Client: My minibinder covers a helical face and the neighbouring strands and loops of a polymerase beta nucleotidyltransferase domain-containing protein from Alteromonadales.

The target is: MSNNIFQQIVNFLQKNSDIEVVWLYGSHAKGTAQPHSDIDLAIAFKNFDLSSFDKRLRPKELELEISNALSLNEQLISIVDINLIPSYLAFNIIEYGCVILGKNSLRAMKEQQRIYSQFEFEMIASKHD

The starting binder is: DDGRIKAALVRYEFIMLFRDQFPEDAEEFARLFRQALAAPPEEREALFRQMKDIEIRVYKRVKAERQ

Folding the sequences together gives this model.
Amino acid sequence: MSNNIFQQIVNFLQKNSDIEVVWLYGSHAKGTAQPHSDIDLAIAFKNFDLSSFDKRLRPKELELEISNALSLNEQLISIVDINLIPSYLAFNIIEYGCVILGKNSLRAMKEQQRIYSQFEFEMIASKHD
Amino acid sequence: DDGRIKAALVRYEFIMLFRDQFPEDAEEFARLFRQALAAPPEEREALFRQMKDIEIRVYKRVKAERQ
């Protein structure tokens, strides 16, 4: 389905050398999406040599670049950086979401290991507080 | 839903980076977020969309100022 919205998004993102993994999460990953539901994406970015400020701007810039390139409503696509979100959200993304770019990559495995370990540690710490 | 609230927290963190530069936008966002937390699920979607409008507006202002 080369013309569906998800394929168009993947094709656009594949051209960006700063993107190593993309997860789809939220209602579209759960199969509960409505026609105008947000498309929720999490991304593992390659370049860590940006300032903290620029790393936090990068997901928003990409949302708007995709929306412009594909003539989409600016509200439709939400992007988070998998390395800059709360542990519980990251866990839900890898547990209940799906990889749409970079499946079986070394980076995808490394992020999964990090996120499971961090989430397990935080659950144990909160239980014993 | 729980995942949408968590995603809204990420948007809140983004807006708070600019609270000194755009205090009125940060306050409006925070007010909408508190409303969304108190609202029944069927009313949250409109509030989350308003919050995203603020986020986009702030980013565009930040981008314009960095040129």

Consultant: That surface mixes charged side chains with hydrophobic ones such as L57, L64 and I85, and the binder meets it mainly with helices 1 and 3. Every structure and binding effect here comes from computation rather than experiment. Each mutant is compared with the parent, the best design so far.

Client: I'd welcome your opinion on whether K6→S pushes the binder's affinity up or down.

Consultant: Up, by prediction, so this mutant becomes the parent. The lysine in helix 1 rests against target Y88. Serine keeps that contact, adds a hydrogen bond to Y88 and reaches target L89, while binder R66 gains contact with target L57. An uncharged side chain may suit this aromatic and aliphatic patch better.

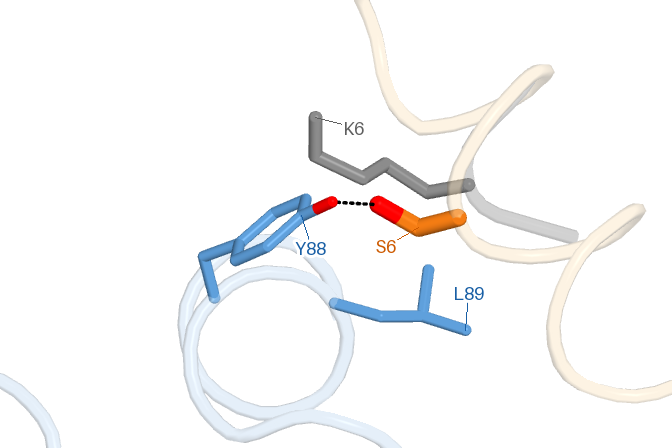
K6→S beside target Y88 and L89, with the old side chain gray, the new one orange and target residues blue. Throughout, dashed lines are the polar contacts of just the one model drawn; some don't hold up in repeat predictions, and the text doesn't count them.

Client: Is K60→E in the binder likely to strengthen binding?

Consultant: No, it is predicted to weaken it. This helix 3 lysine lies against target L64 and forms a salt bridge with target E74. Glutamate loses the bridge and only grazes L64, suggesting that the position needs a positive charge.

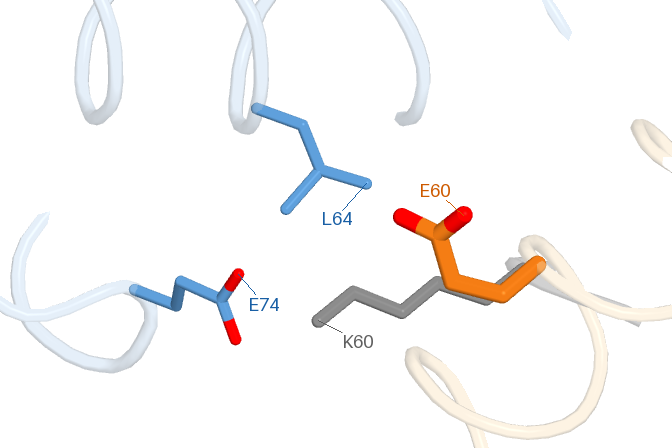
Binder K60→E with target L64 and E74.

Client: Is the R4→A + E55→A mutant an upgrade or a downgrade?

Consultant: A predicted downgrade. R4 in helix 1 gives up only a faint contact with target D40, whereas E55 in helix 3 loses its salt bridge and most of its packing with target K60. A bridge gained between binder E13 and target R56 apparently cannot compensate. I suspect E55, but the pair does not isolate it.

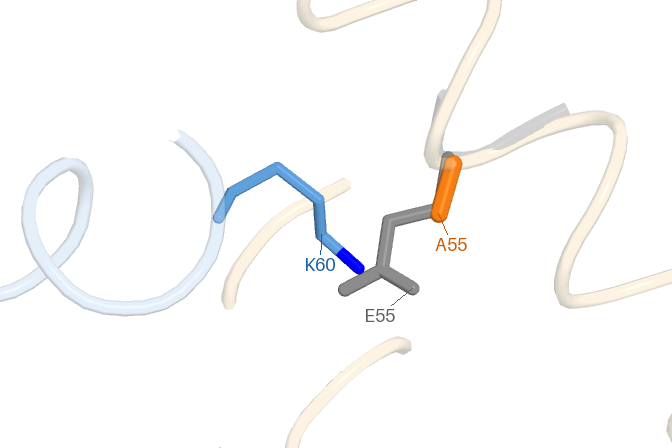
E55→A with target K60.

Client: How should S6→Y rank against the parent?

Consultant: Level with it in predicted binding, so serine stays. Tyrosine lies against target P86, Y88 and L89 but lacks the hydrogen bond to Y88, and binder K60 loses contact with target L64. Broader packing may offset those losses.

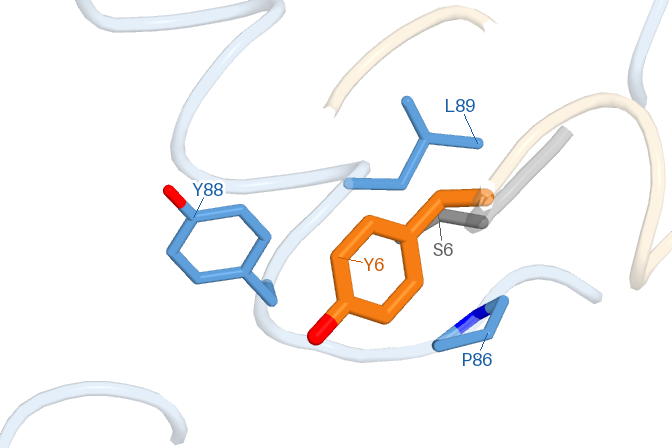
S6→Y with target P86, Y88 and L89.

Client: After F14→E + D53→Q, how well does this binder bind?

Consultant: Less well than before, the model suggests. F14 in helix 1 sits against target L57 and K60, while glutamate only brushes target R56 and K60. In helix 3, Q53 touches target Q75 without the aspartate's hydrogen bond. Binder R11 and K52 also lose hydrogen bonds. Removing the ring's hydrophobic cover is a plausible cause, though either substitution could contribute.

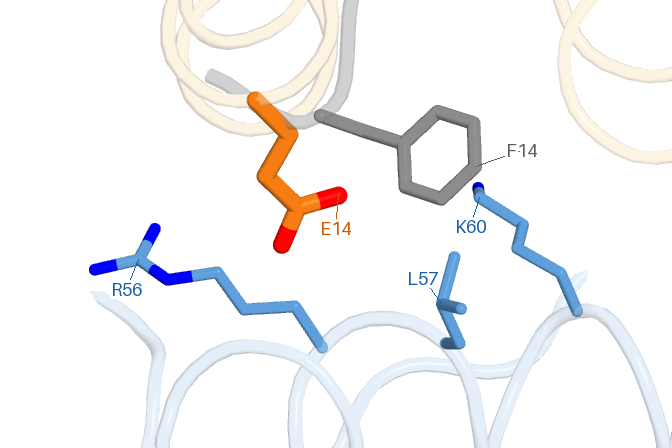
F14→E with target R56, L57 and K60.

Client: What is the net effect on binding of Y59→T?

Consultant: A predicted net gain, and it is carried forward. The helix 3 tyrosine spans target L57, K60, E61 and L64, while threonine touches only K60 and L64. Fewer contacts do not explain a gain, but a compact side chain may let the helix settle more comfortably.

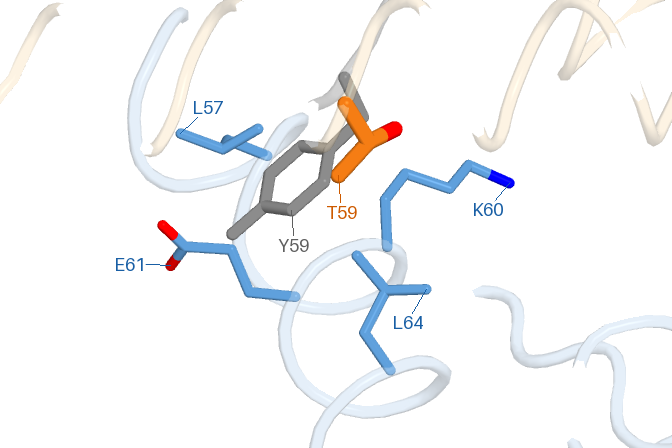
Y59→T with target L57, K60, E61 and L64.

Client: Does D2→R push affinity up or down?

Consultant: Neither direction, it seems from the prediction. At the start of helix 1, aspartate scarcely reaches target K30, and arginine leans on target Y88 instead. The new contact brings no clear benefit, so D2 stays.

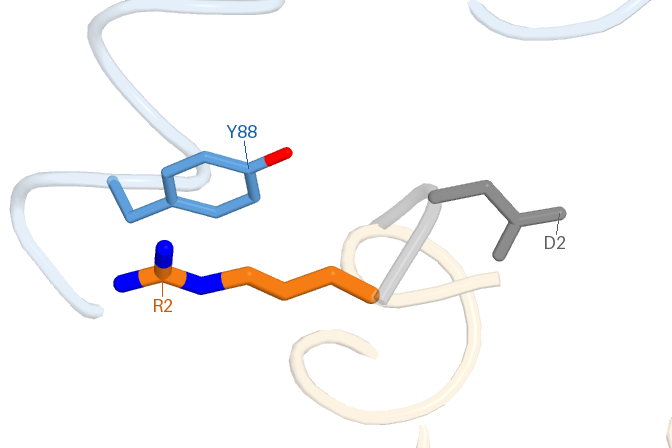
D2→R near target Y88, with the old binder laid onto the new pose.

Client: Is F14→M likely to strengthen binding?

Consultant: No, weaker binding is expected. In this parent the ring covers target R56, L57 and K60, and methionine retains only K60. Elsewhere, binder T59 gains target E61 while binder R66 loses target L57. Hydrophobicity alone seems insufficient: a broad ring may better cover the leucine and the hydrocarbon stems of its charged neighbours.

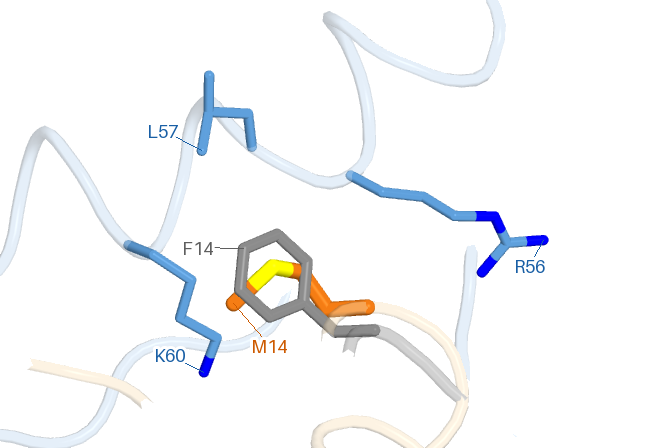
F14→M with target R56, L57 and K60.

Client: For binding, is D1→S an upgrade or a downgrade?

Consultant: Neither; a sideways move in the model. The aspartate at the binder's tip only skims target Y88, and serine makes no lasting contact, so there is probably little to lose.

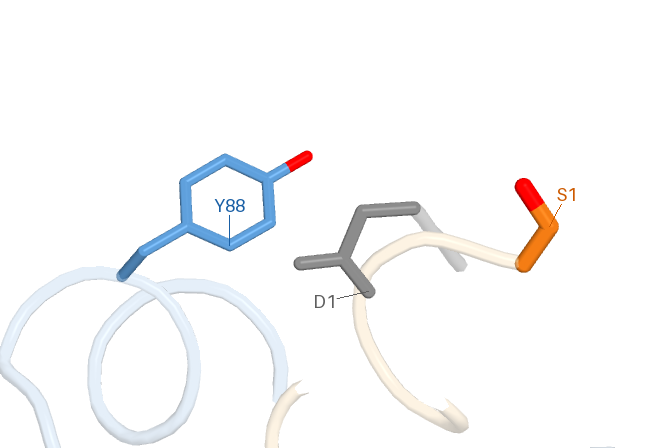
D1→S with target Y88.

Client: Where should T59→I rank against the parent?

Consultant: Level with it, as computed, so threonine stays. Both of these branched side chains rest on target K60 and L64, which suggests the hydroxyl is dispensable. Elsewhere, binder V10 picks up target P86 and binder K60 lets go of target L64.

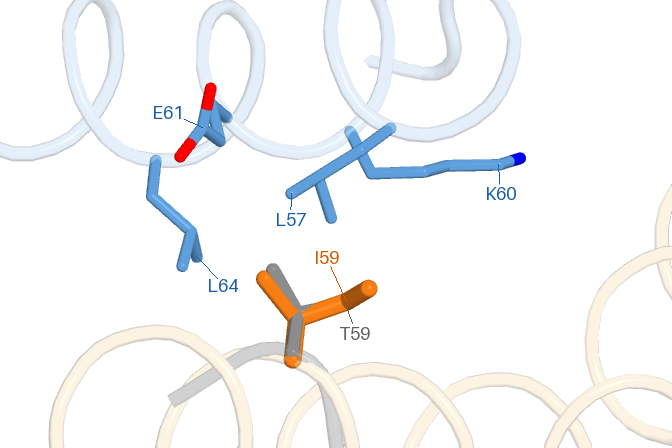
T59→I with target L57, K60, E61 and L64.

Client: How well does the binder bind after T59→W?

Consultant: Less well, by prediction. Tryptophan keeps target K60 and L64, adds L57 and hydrogen-bonds to E61, which also gains a salt bridge from binder K63. However, binder F14 loses target R56, and binder K52 loses its links to target E63 and S78. As with the original tyrosine, a bulky ring here may compromise the wider fit despite touching more.

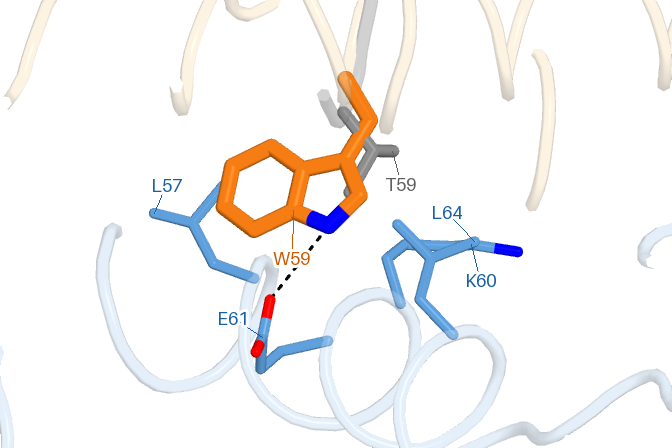
T59→W with target L57, K60, E61 and L64.

Client: What net effect does D2→L have on binding?

Consultant: None is predicted. Leucine trades a glancing contact with target K30 for packing against target Y88, as arginine does, and binder R66 slips off target L57. Position 2 appears tolerant of quite different chemistry.

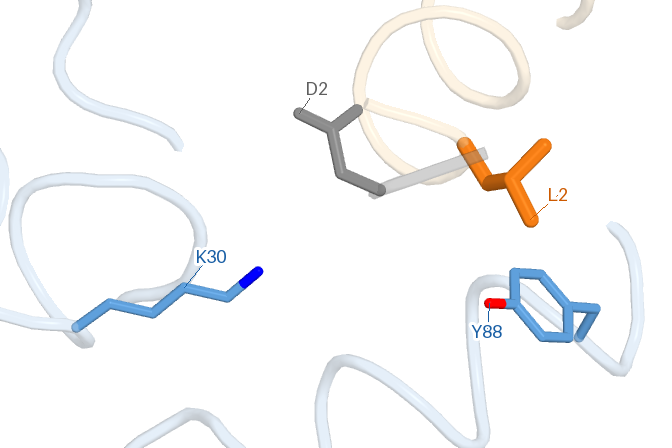
D2→L with target K30 and Y88.

Client: I'd welcome your view on whether E45→D moves affinity up or down.

Consultant: Neither way, in the model. The helix 3 glutamate sits near target D38, another negative charge, and the shorter aspartate has no stable target contact. Relieving that repulsion sounds helpful, but it may be too weak to matter.

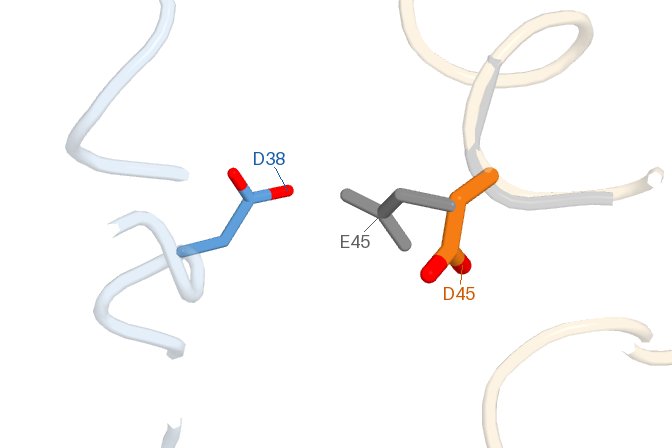
E45→D with target D38.

Client: Is D53→V likely to strengthen binding?

Consultant: No, it is expected to be neutral. Valine loses the hydrogen bond to target Q75 and hardly touches it, and binder R11 and R49 lose hydrogen bonds too. In return, binder I56 meets Q75, and R11 no longer sits near the like charge of target K60. These changes may cancel.

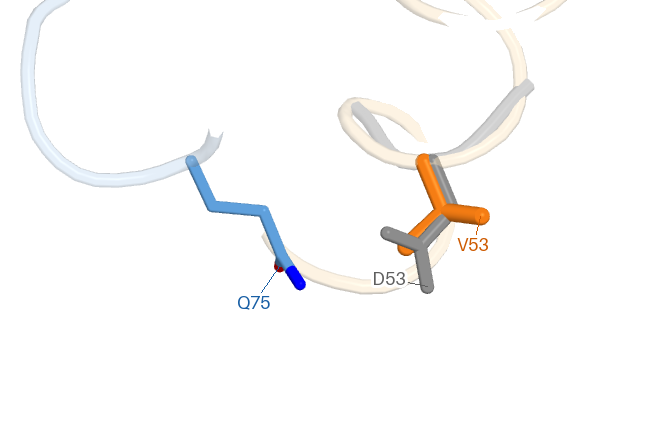
D53→V with target Q75.

Client: Is R49→A an upgrade or a downgrade?

Consultant: Neither; predicted binding holds steady, and the parent stays. This helix 3 residue hydrogen-bonds to target Q75 through its own backbone, which alanine can do equally well. Binder E45 also ceases to lie close to target D38, without evident benefit.

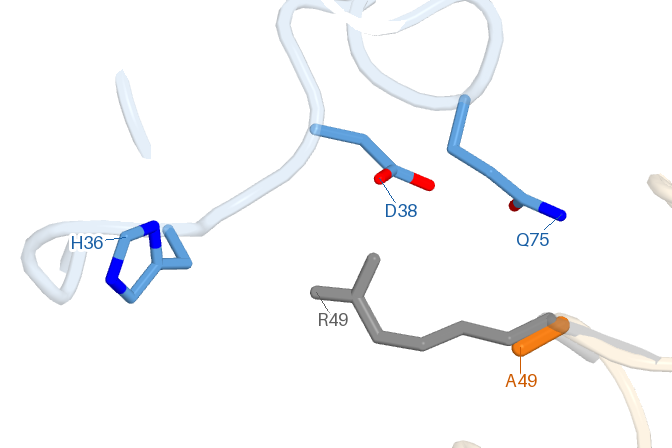
R49→A with target H36, D38 and Q75.

Client: How should V10→A rank against the parent?

Consultant: Below it in predicted binding. Valine in helix 1 nestles against target I85, while alanine only grazes I85 and P86. Binder R66 also loses target L57. Alanine is probably too short to cover this hydrophobic spot.

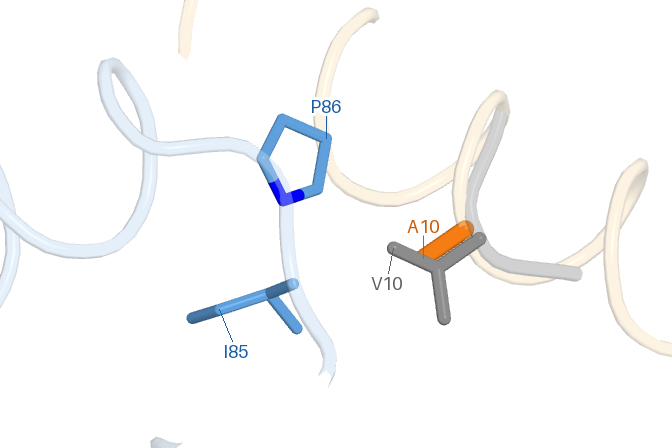
V10→A with target I85 and P86.

Client: After F14→L + R49→F, how well does it bind?

Consultant: Less well than before, according to the prediction. Leucine keeps target R56 and K60 but misses L57. F49 retains the backbone hydrogen bond to target Q75 and adds packing there. Neither substitution is isolated, although every replacement of F14 shares the loss of L57.

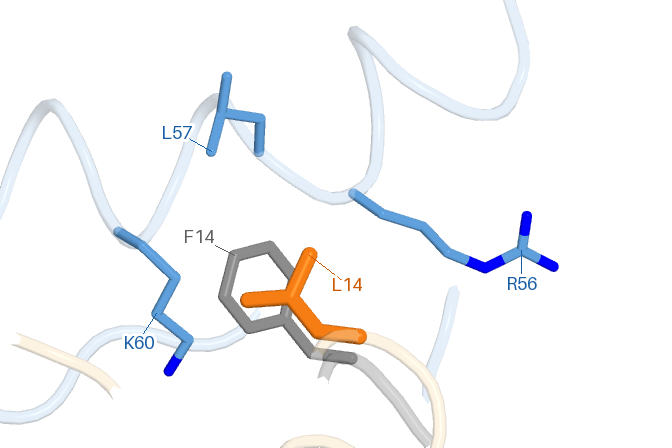
F14→L with target R56, L57 and K60.

Client: What is the net effect of giving the parent E55→M?

Consultant: A net loss in computed binding. Methionine still lies against target K60 but cannot form the salt bridge, and binder K52 loses its bridge to target E63. The glutamate's charge therefore seems worth keeping, even with the negative E63 nearby.

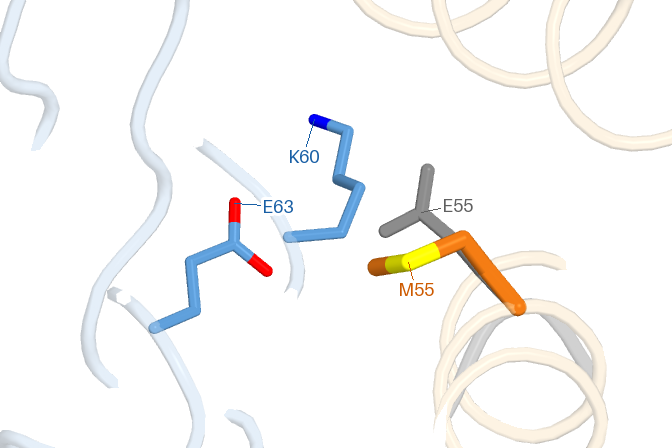
E55→M with target K60 and E63.

Client: Does G3→V + A7→Q push affinity up or down?

Consultant: Up, in the prediction, and both are kept. In helix 1, G3 only brushes target L89, and A7 skims target Y25 and L89. V3 now rests against target Y25 and N92, while Q7 packs against Y25 and hydrogen-bonds to it and to target D40. Binder K52 loses its hydrogen bond to target S78. The larger side chains probably engage underused surface, but neither can take the credit alone.

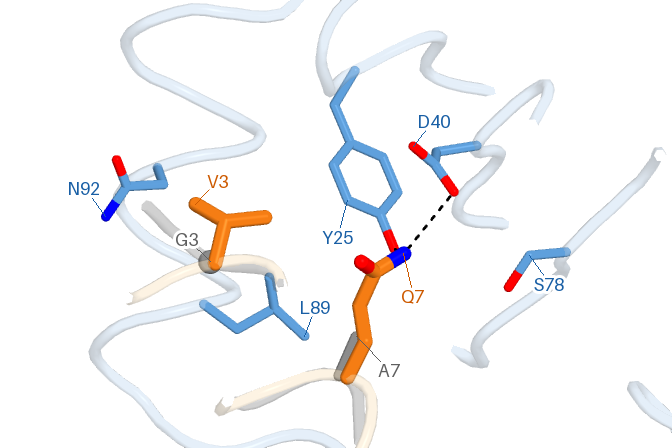
G3→V + A7→Q with target Y25, D40, S78, L89 and N92.

Client: Which design comes out best overall?

Consultant: The one carrying G3→V + K6→S + A7→Q + Y59→T. Its predicted binding is far better than the starting design's, and its interface is modelled with confidence.

Its sequence is: DDVRISQALVRYEFIMLFRDQFPEDAEEFARLFRQALAAPPEEREALFRQMKDIEIRVTKRVKAERQ

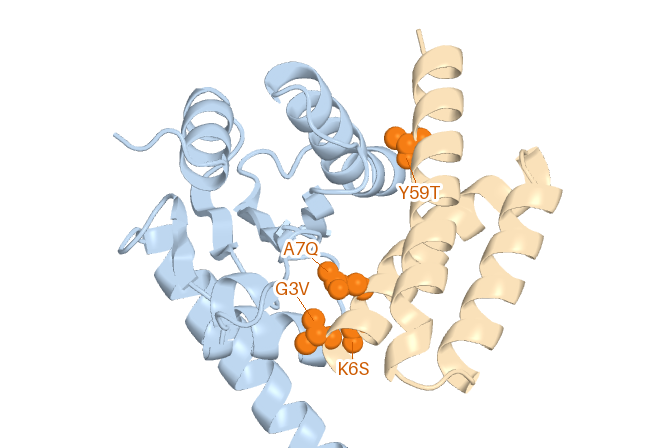
The final complex, with the target pale blue, the binder pale orange and side chains that differ from the start as orange spheres.

Client: So what does this target want from a binder?

Consultant: On helix 1, the predictions favor an aromatic F14 across target R56, L57 and K60, and a hydrophobic side chain of valine's reach at position 10 against target I85. They prefer uncharged serine or tyrosine to lysine at position 6, and they favor V3 together with a hydrogen-bonding Q7 around target Y25.

On helix 3, they favor complementary charges, with binder E55 facing target K60 and binder K60 facing target E74, plus a compact threonine or isoleucine at position 59. Binder K52 bonds to the backbone of target Q75 and I77, and binder R66 pairs with target D54, though no mutant tests either directly.

Binder positions 1, 2, 45, 49 and 53 tolerate the single substitutions tried, without predicted gain. The things to avoid are replacing the ring at 14, shrinking 10, removing the charge at 55, reversing it at 60, and placing a large aromatic at 59, where extra contacts come with weaker predicted binding.